User: The target is pectinesterase: MLVGDGIGKTIITGSKSVGGGTTTFRSATVAAVGDGFIAQDITFRNTAGAKNHQAVALRSGSDLSVFYRCSFEGYQDTLYVHSDRQFYRECNIYGTVDFIFGNAAAVFQNCNIFARNPPNKVNTITAQGRTDANQNTGISIHNSRGFGRLGFETGPELG

The starting binder is: LSSSEPERKILSDLLKMLKAAEAEENGEEDEEDLSPKDRKFGRRFYKLYKENPDLQEFFKEFAQ

A model of the two together, with the target as the first chain:
Amino acid sequence: MLVGDGIGKTIITGSKSVGGGTTTFRSATVAAVGDGFIAQDITFRNTAGAKNHQAVALRSGSDLSVFYRCSFEGYQDTLYVHSDRQFYRECNIYGTVDFIFGNAAAVFQNCNIFARNPPNKVNTITAQGRTDANQNTGISIHNSRGFGRLGFETGPELG
Amino acid sequence: LSSSEPERKILSDLLKMLKAAEAEENGEEDEEDLSPKDRKFGRRFYKLYKENPDLQEFFKEFAQ
């Protein structure tokens, strides 16, 4: 279990990116790979800019992973919900393109989703550009709010 | 609004683990079909749950 002093106080930072010569998978600042990974009150950040393409702040392949009051901060591909069962509550997620993506069965409850300025004026939250409960990725966003430049695709009050 | 079936399964599994951990703390028996790994996780998650009233309220509402 990983416990920080709060969003903005405990910050884990990396800057690897596809534009910088690695893969999306290997770009993660933090990779949660052991089952039952729990984190609270921490920021996971990738500082590679939007021009550097895929740059993951956190990748979780941890079955029964739980993130509570965390922040996931990046641009393209910020939060890689790679596989298995995952639960995110009261988290902030920042990005530009496909910034919540992967093949996990993931639930986001009471989260804040912040769109940053994308290189091409288009934001996408999920890999399919959808936030509804019928997505084939198994990503469910429940009782969450959107902020910033979400553009024409997501709006602040998606139900 | 409504969760998909996979999302409800995750929440249901978490709720089972919380119930088992709560029963254990209260000296009660439970009938949950949980692996030793899931029970160990449940004790860890229950500690977080007990200290966070918003999580308690969320799972109470989900259980209804």

Advisor: Every structure and every effect on binding here is computed rather than measured, reflecting how a predictive model judges the interface.

User: What does the swap D13E do in the binder?

Advisor: D13E is predicted to be neutral. In helix 1, D13 forms a salt bridge with target R85, whereas the longer glutamate only grazes target L64 and R85. A new hydrogen bond from binder S4 to target S140 may offset that loss. The starting design remains the baseline.

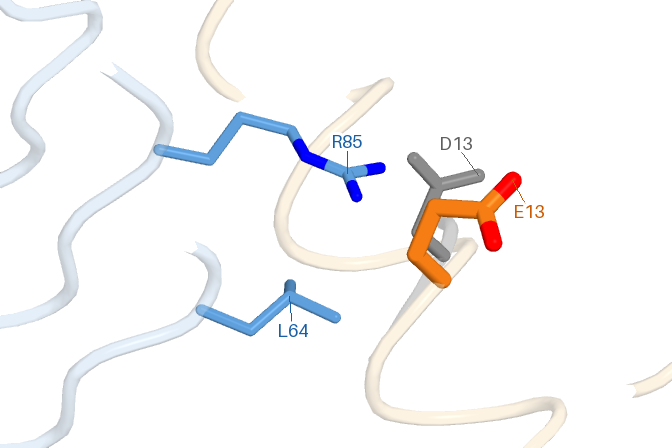
D13E beside target L64 and R85, with the old side chain gray, the new one orange and target residues blue. In every panel, a dashed line is a polar contact in that particular model; the text counts only contacts that most of the models share.

User: How does D54I fare?

Advisor: D54I ranks worse and is dropped. D54, in helix 3, has a backbone hydrogen bond with target R89 but lies near the like-charged target E90. Isoleucine removes that charge, yet the candidate cannot be placed reliably on the target, so no new contacts explain the decline.

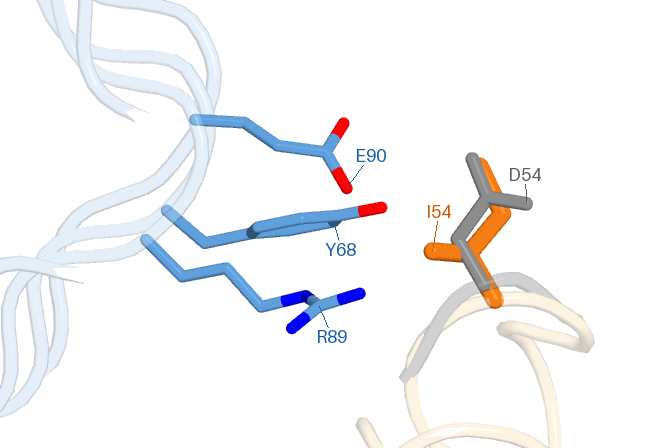
D54I with target Y68, R89 and E90.

User: And L11K?

Advisor: L11K scores below the baseline, so leucine stays. L11 rests against target F87 from helix 1, and with lysine the binding arrangement becomes uncertain. A charged side chain is probably a poor partner for this hydrophobic spot.

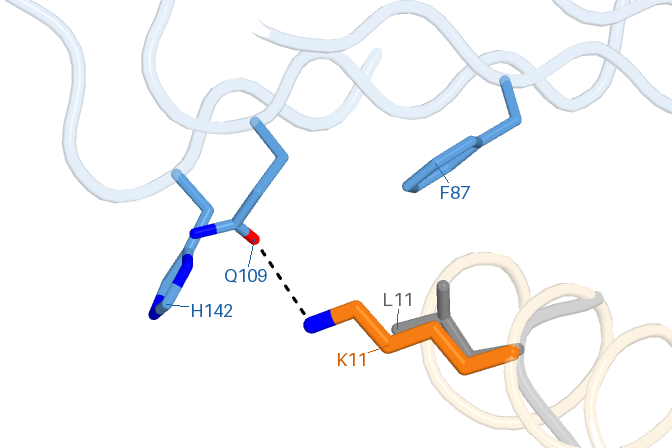
L11K with target F87, Q109 and H142.

User: What about L48Y?

Advisor: L48Y ranks about level with the baseline and is not kept. L48, in helix 2, touches target M1 and Y68. The larger tyrosine retains both and reaches target I38, without any evident reward.

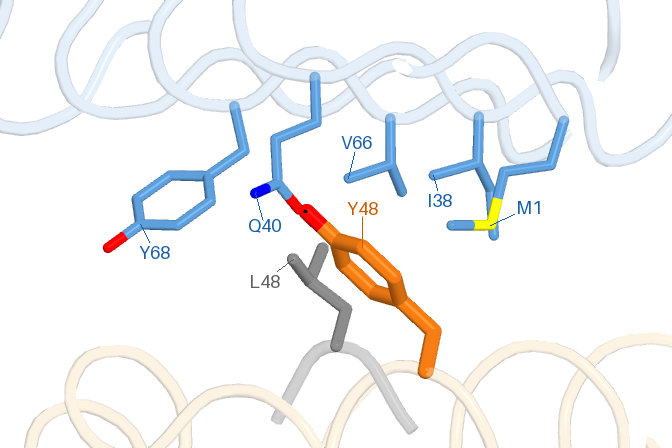
L48Y with target M1, I38, Q40, V66 and Y68.

User: And L48V, at the same position?

Advisor: L48V is also predicted to be neutral. The shorter valine keeps target Y68 but loses target M1. This position appears tolerant of both larger and smaller side chains, and the baseline retains leucine.

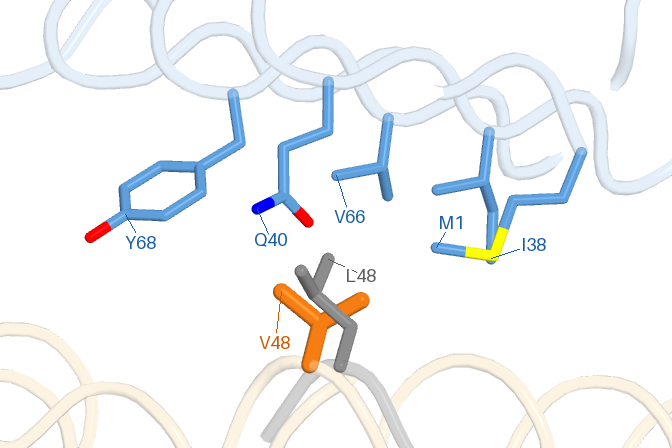
L48V with target M1, I38, Q40, V66 and Y68.

User: What happens with F58N?

Advisor: F58N ranks far better and becomes the baseline. In helix 3, F58 lies against target F87, R89 and Q109, while asparagine only brushes target Q109, N110 and N143. However, binder L55 and E57 gain backbone hydrogen bonds with target R89, and binder R44 meets target I38. Removing the bulky ring may let the neighbouring helix residues settle more comfortably.

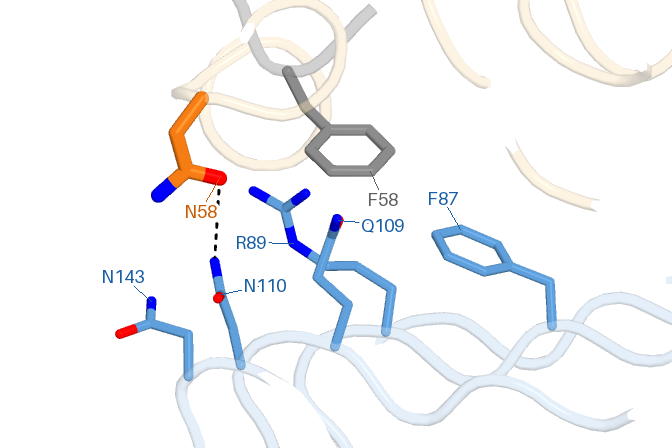
F58N with target F87, R89, Q109, N110 and N143.

User: How does F62Y compare?

Advisor: F62Y scores about the same, leaving the baseline unchanged. F62, in helix 3, contacts target H142. Tyrosine also touches target Q109 and N143, but its hydroxyl makes no hydrogen bond to the target in this candidate.

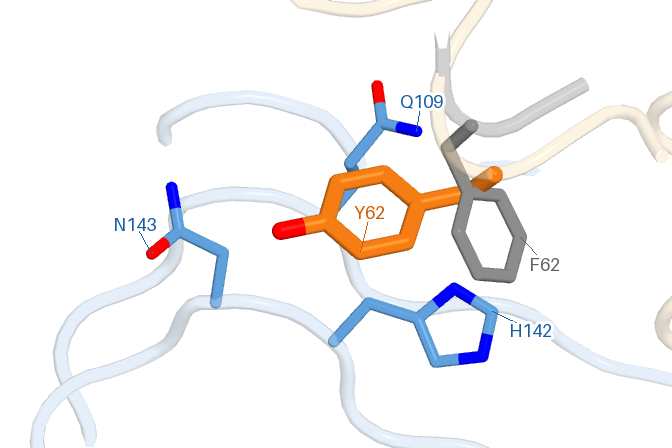
F62Y with target Q109, H142 and N143.

User: What does I10V do?

Advisor: I10V is predicted to be beneficial and is carried forward. Both side chains reach target R85 and A105 from helix 1, but valine trades target A106 for V107. Binder F45 and L55 also come into contact with target F87, so the smaller residue may help the helices seat together on the target's strands.

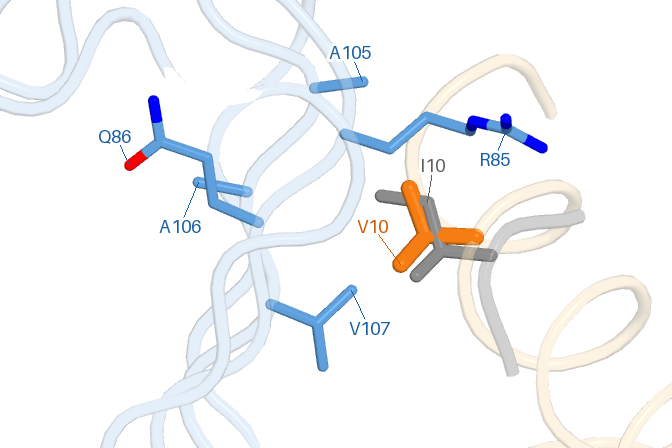
I10V with target R85, Q86, A105, A106 and V107.

User: What about L55V together with F62H?

Advisor: The L55V and F62H candidate is predicted to bind worse and is set aside. In helix 3, valine keeps L55's contact with target Y68 and its backbone hydrogen bond, but loses packing against target F87 and R89. Histidine keeps target H142 while losing target Q109 and N143. Thinner packing at either position could be responsible.

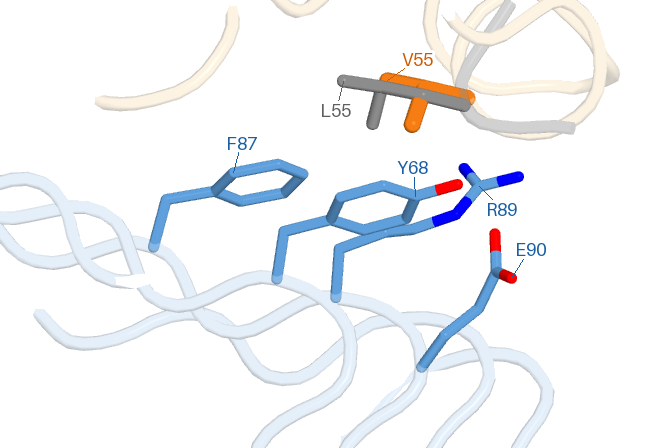
L55V with target Y68, F87, R89 and E90.

User: And P6I?

Advisor: P6I comes out neutral, so it is not adopted. Early in helix 1, proline touches target N136 and T137, whereas isoleucine meets target A105, T137 and G138. Binder S3 gains a backbone hydrogen bond with target S140, but binder E7 loses target G138 and S140. The gains and losses may cancel.

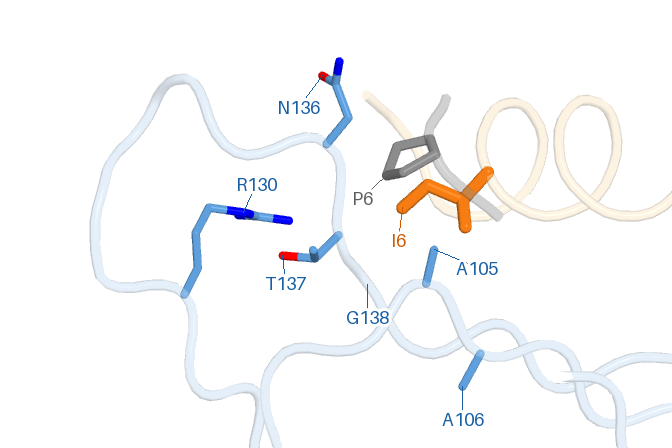
P6I with target A105, N136, T137 and G138.

User: How does L55D fare?

Advisor: L55D is predicted to be deleterious, and leucine stays. Aspartate gains a hydrogen bond with target Y68 and a salt bridge with target R89, but gives up leucine's packing on both and on target F87. It also brings negative charge near target E90. The new polar contacts apparently cannot replace hydrophobic coverage.

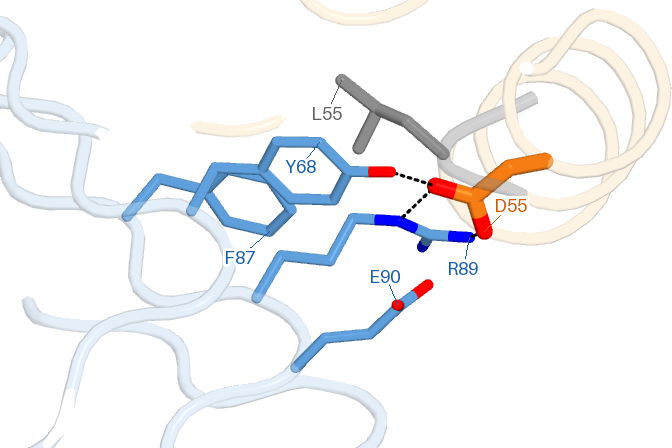
L55D with target Y68, F87, R89 and E90.

User: What if P6I comes with A20S?

Advisor: P6I with A20S ranks about equal to the baseline, which stands. Isoleucine again exchanges target N136 for A105 and G138. Binder position 20, in helix 1, has no consistent contact with the target as either alanine or serine.

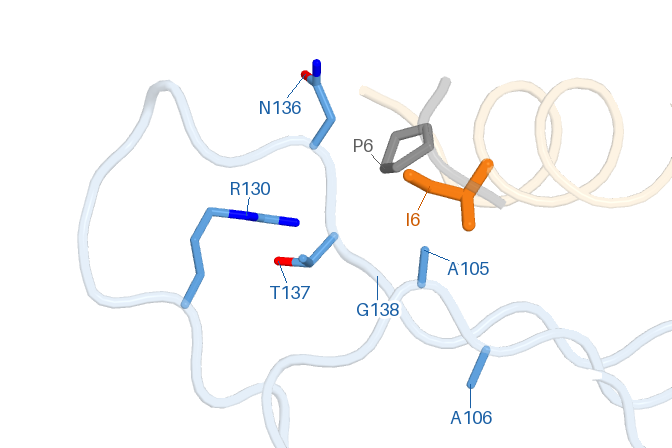
P6I with target A105, N136, T137 and G138.

User: And P6I with D38E?

Advisor: P6I with D38E scores above the baseline, and both swaps are kept. Isoleucine retains proline's contacts with target N136 and T137 and adds target A105 and G138. In helix 2, E38 preserves D38's salt bridge with target R85. Since P6I alone is neutral, the longer acid probably contributes, though it may need the isoleucine to do so.

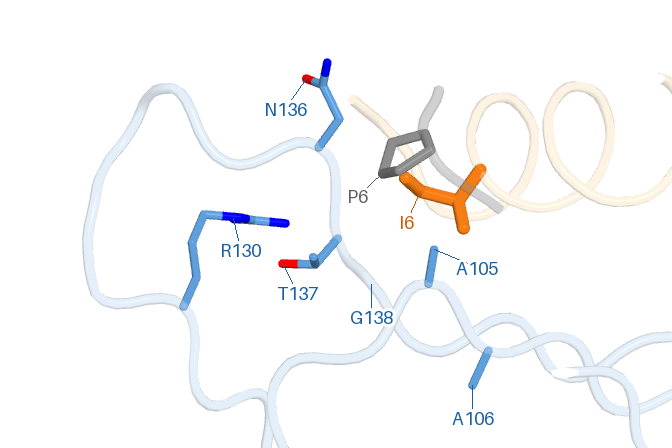
P6I with target A105, N136, T137 and G138.

User: What do L14M, N52E and F62Y do together?

Advisor: With L14M, N52E and F62Y, the candidate is predicted to bind better and becomes the baseline. In helix 1, methionine extends leucine's contact with target F87 to target L64 and V66. In a binder loop, E52 still touches target Y68, now hydrogen bonds to it, and forms a salt bridge with target R69. Binder Y62 trades phenylalanine's packing for a hydrogen bond with target Q109. No single swap can take the credit, and F62Y alone is neutral on an earlier baseline.

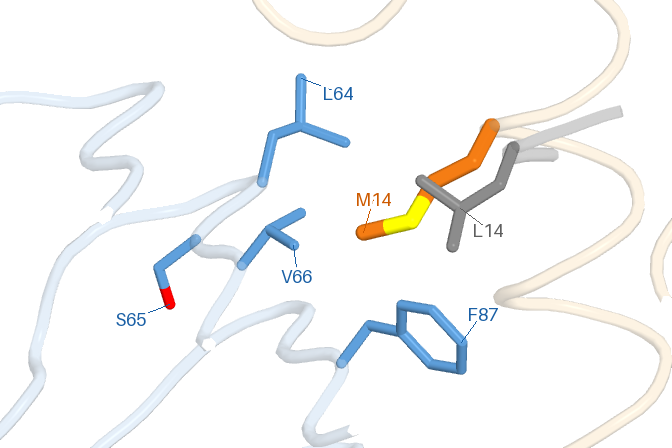
L14M with target L64, S65, V66 and F87.

User: What about E38D with N58F?

Advisor: E38D with N58F ranks far worse, so neither reversion is kept. Binder D38 still pairs with target R85 but sits near the negative target D63. Binder F58 returns to target F87, R89 and Q109, losing the hydrogen bond that N58 makes to target Q109 in this baseline. The large effect of F58N alone suggests the ring is much of the problem, though both swaps may contribute.

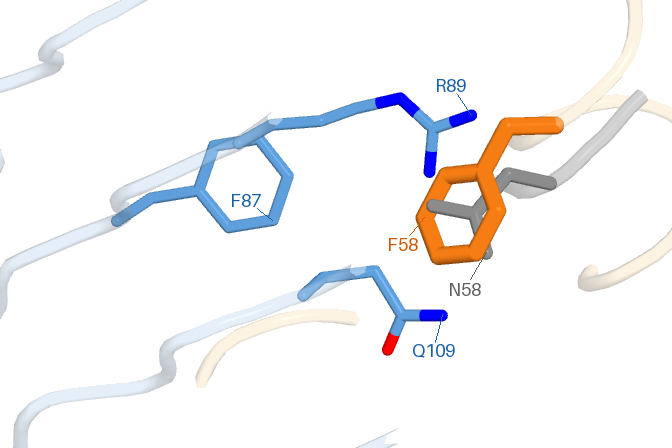
N58F with target F87, R89 and Q109.

User: How do K37Y, F45L and F59V fare?

Advisor: K37Y, F45L and F59V together score far below the baseline and are discarded. Binder K37, in helix 2, forms salt bridges with target D35 and D63. Binder F45 covers target I38, V66 and F87, and binder F59 also touches that ring. The candidate has no dependable modelled placement, so blaming lost charge pairing or aromatic bulk is an inference.

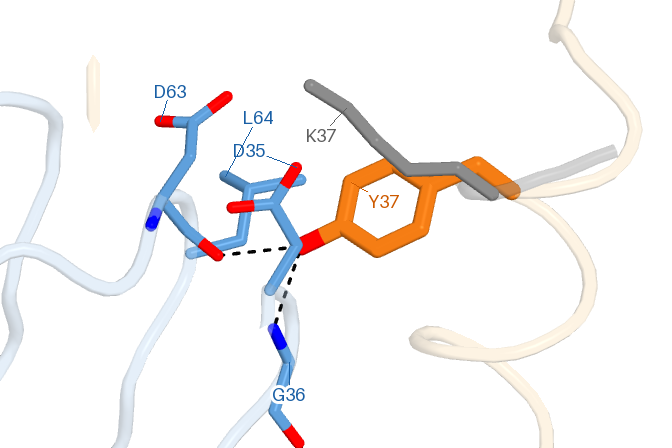
K37Y with target D35, G36, D63 and L64.

User: And L1G, F45P and E52K?

Advisor: L1G, F45P and E52K are predicted to be strongly deleterious as a set, and the baseline holds. How this candidate docks is unclear. Glycine removes the side chain touching target N136, proline may disrupt helix 2 at its hydrophobic contact, and lysine reverses the charge facing target R69. Their effects cannot be separated.

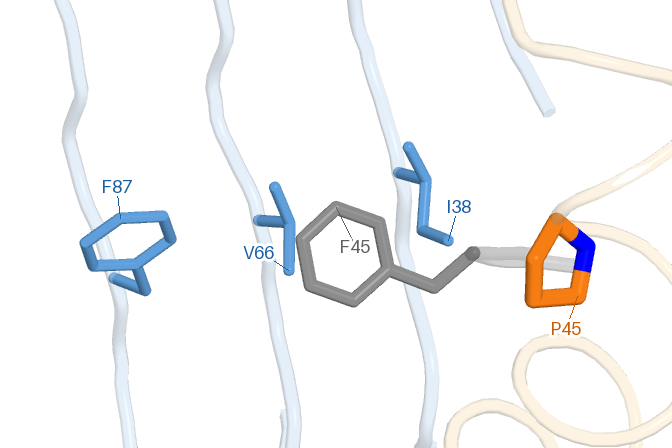
F45P, laid onto the earlier design's pose, with target I38, V66 and F87.

User: What happens with L11Q and N58E?

Advisor: L11Q with N58E ranks worse and is not kept. Binder Q11 still touches target F87 and adds a hydrogen bond with target Q109. Binder E58 keeps asparagine's bond to target Q109 and adds a salt bridge with target R89. These contacts do not explain the decline, although burying polar groups may carry a cost.

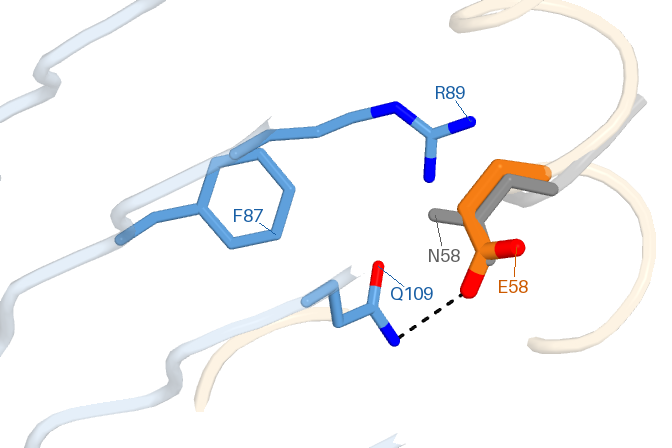
N58E with target F87, R89 and Q109.

User: Which design is best overall?

Advisor: The design carrying P6I, I10V, L14M, D38E, N52E, F58N and F62Y ranks far better than the start, and its interface is predicted with confidence.

Its sequence is: LSSSEIERKVLSDMLKMLKAAEAEENGEEDEEDLSPKERKFGRRFYKLYKEEPDLQENFKEYAQ

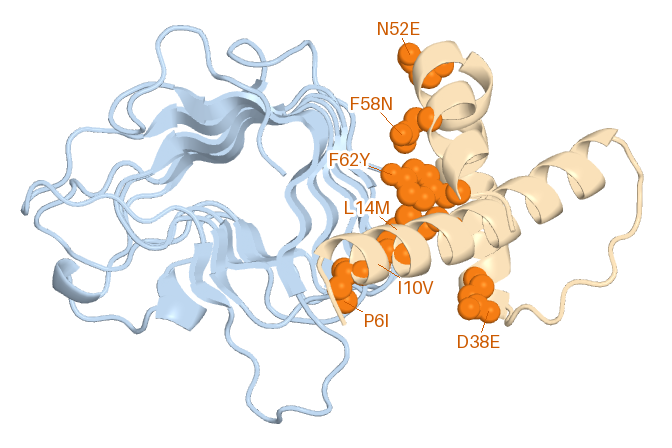
The final complex, with the target pale blue, the binder pale orange and side chains that differ from the start as orange spheres.

User: What does this target want from a binder?

Advisor: The predictions favor hydrophobic coverage of the target's strands, centred on F87 and extending toward I38, V66 and the loop residue L64. Binder L11, M14, F41, F45, L55 and F59 supply it. Beside target A105 and V107, binder position 10 does better with valine than isoleucine.

Around that patch, the favored design matches charges: binder K37 faces target D35 and D63, binder D13 and E38 face target R85, and binder E52 faces target R69. The clearest single preference is at binder position 58, for a small, neutral, polar side chain near target R89 and Q109. Binder position 48 is more forgiving, accepting valine, leucine or tyrosine.

The predictions disfavor phenylalanine at binder position 58, lysine at 11, aspartate at 55 and isoleucine at 54. Replacing binder K37 or F45, or reversing the charge of binder E52, also looks risky, though that evidence comes only from combined swaps. Extra salt bridges and hydrogen bonds are not reliably rewarded, especially when they displace hydrophobic packing.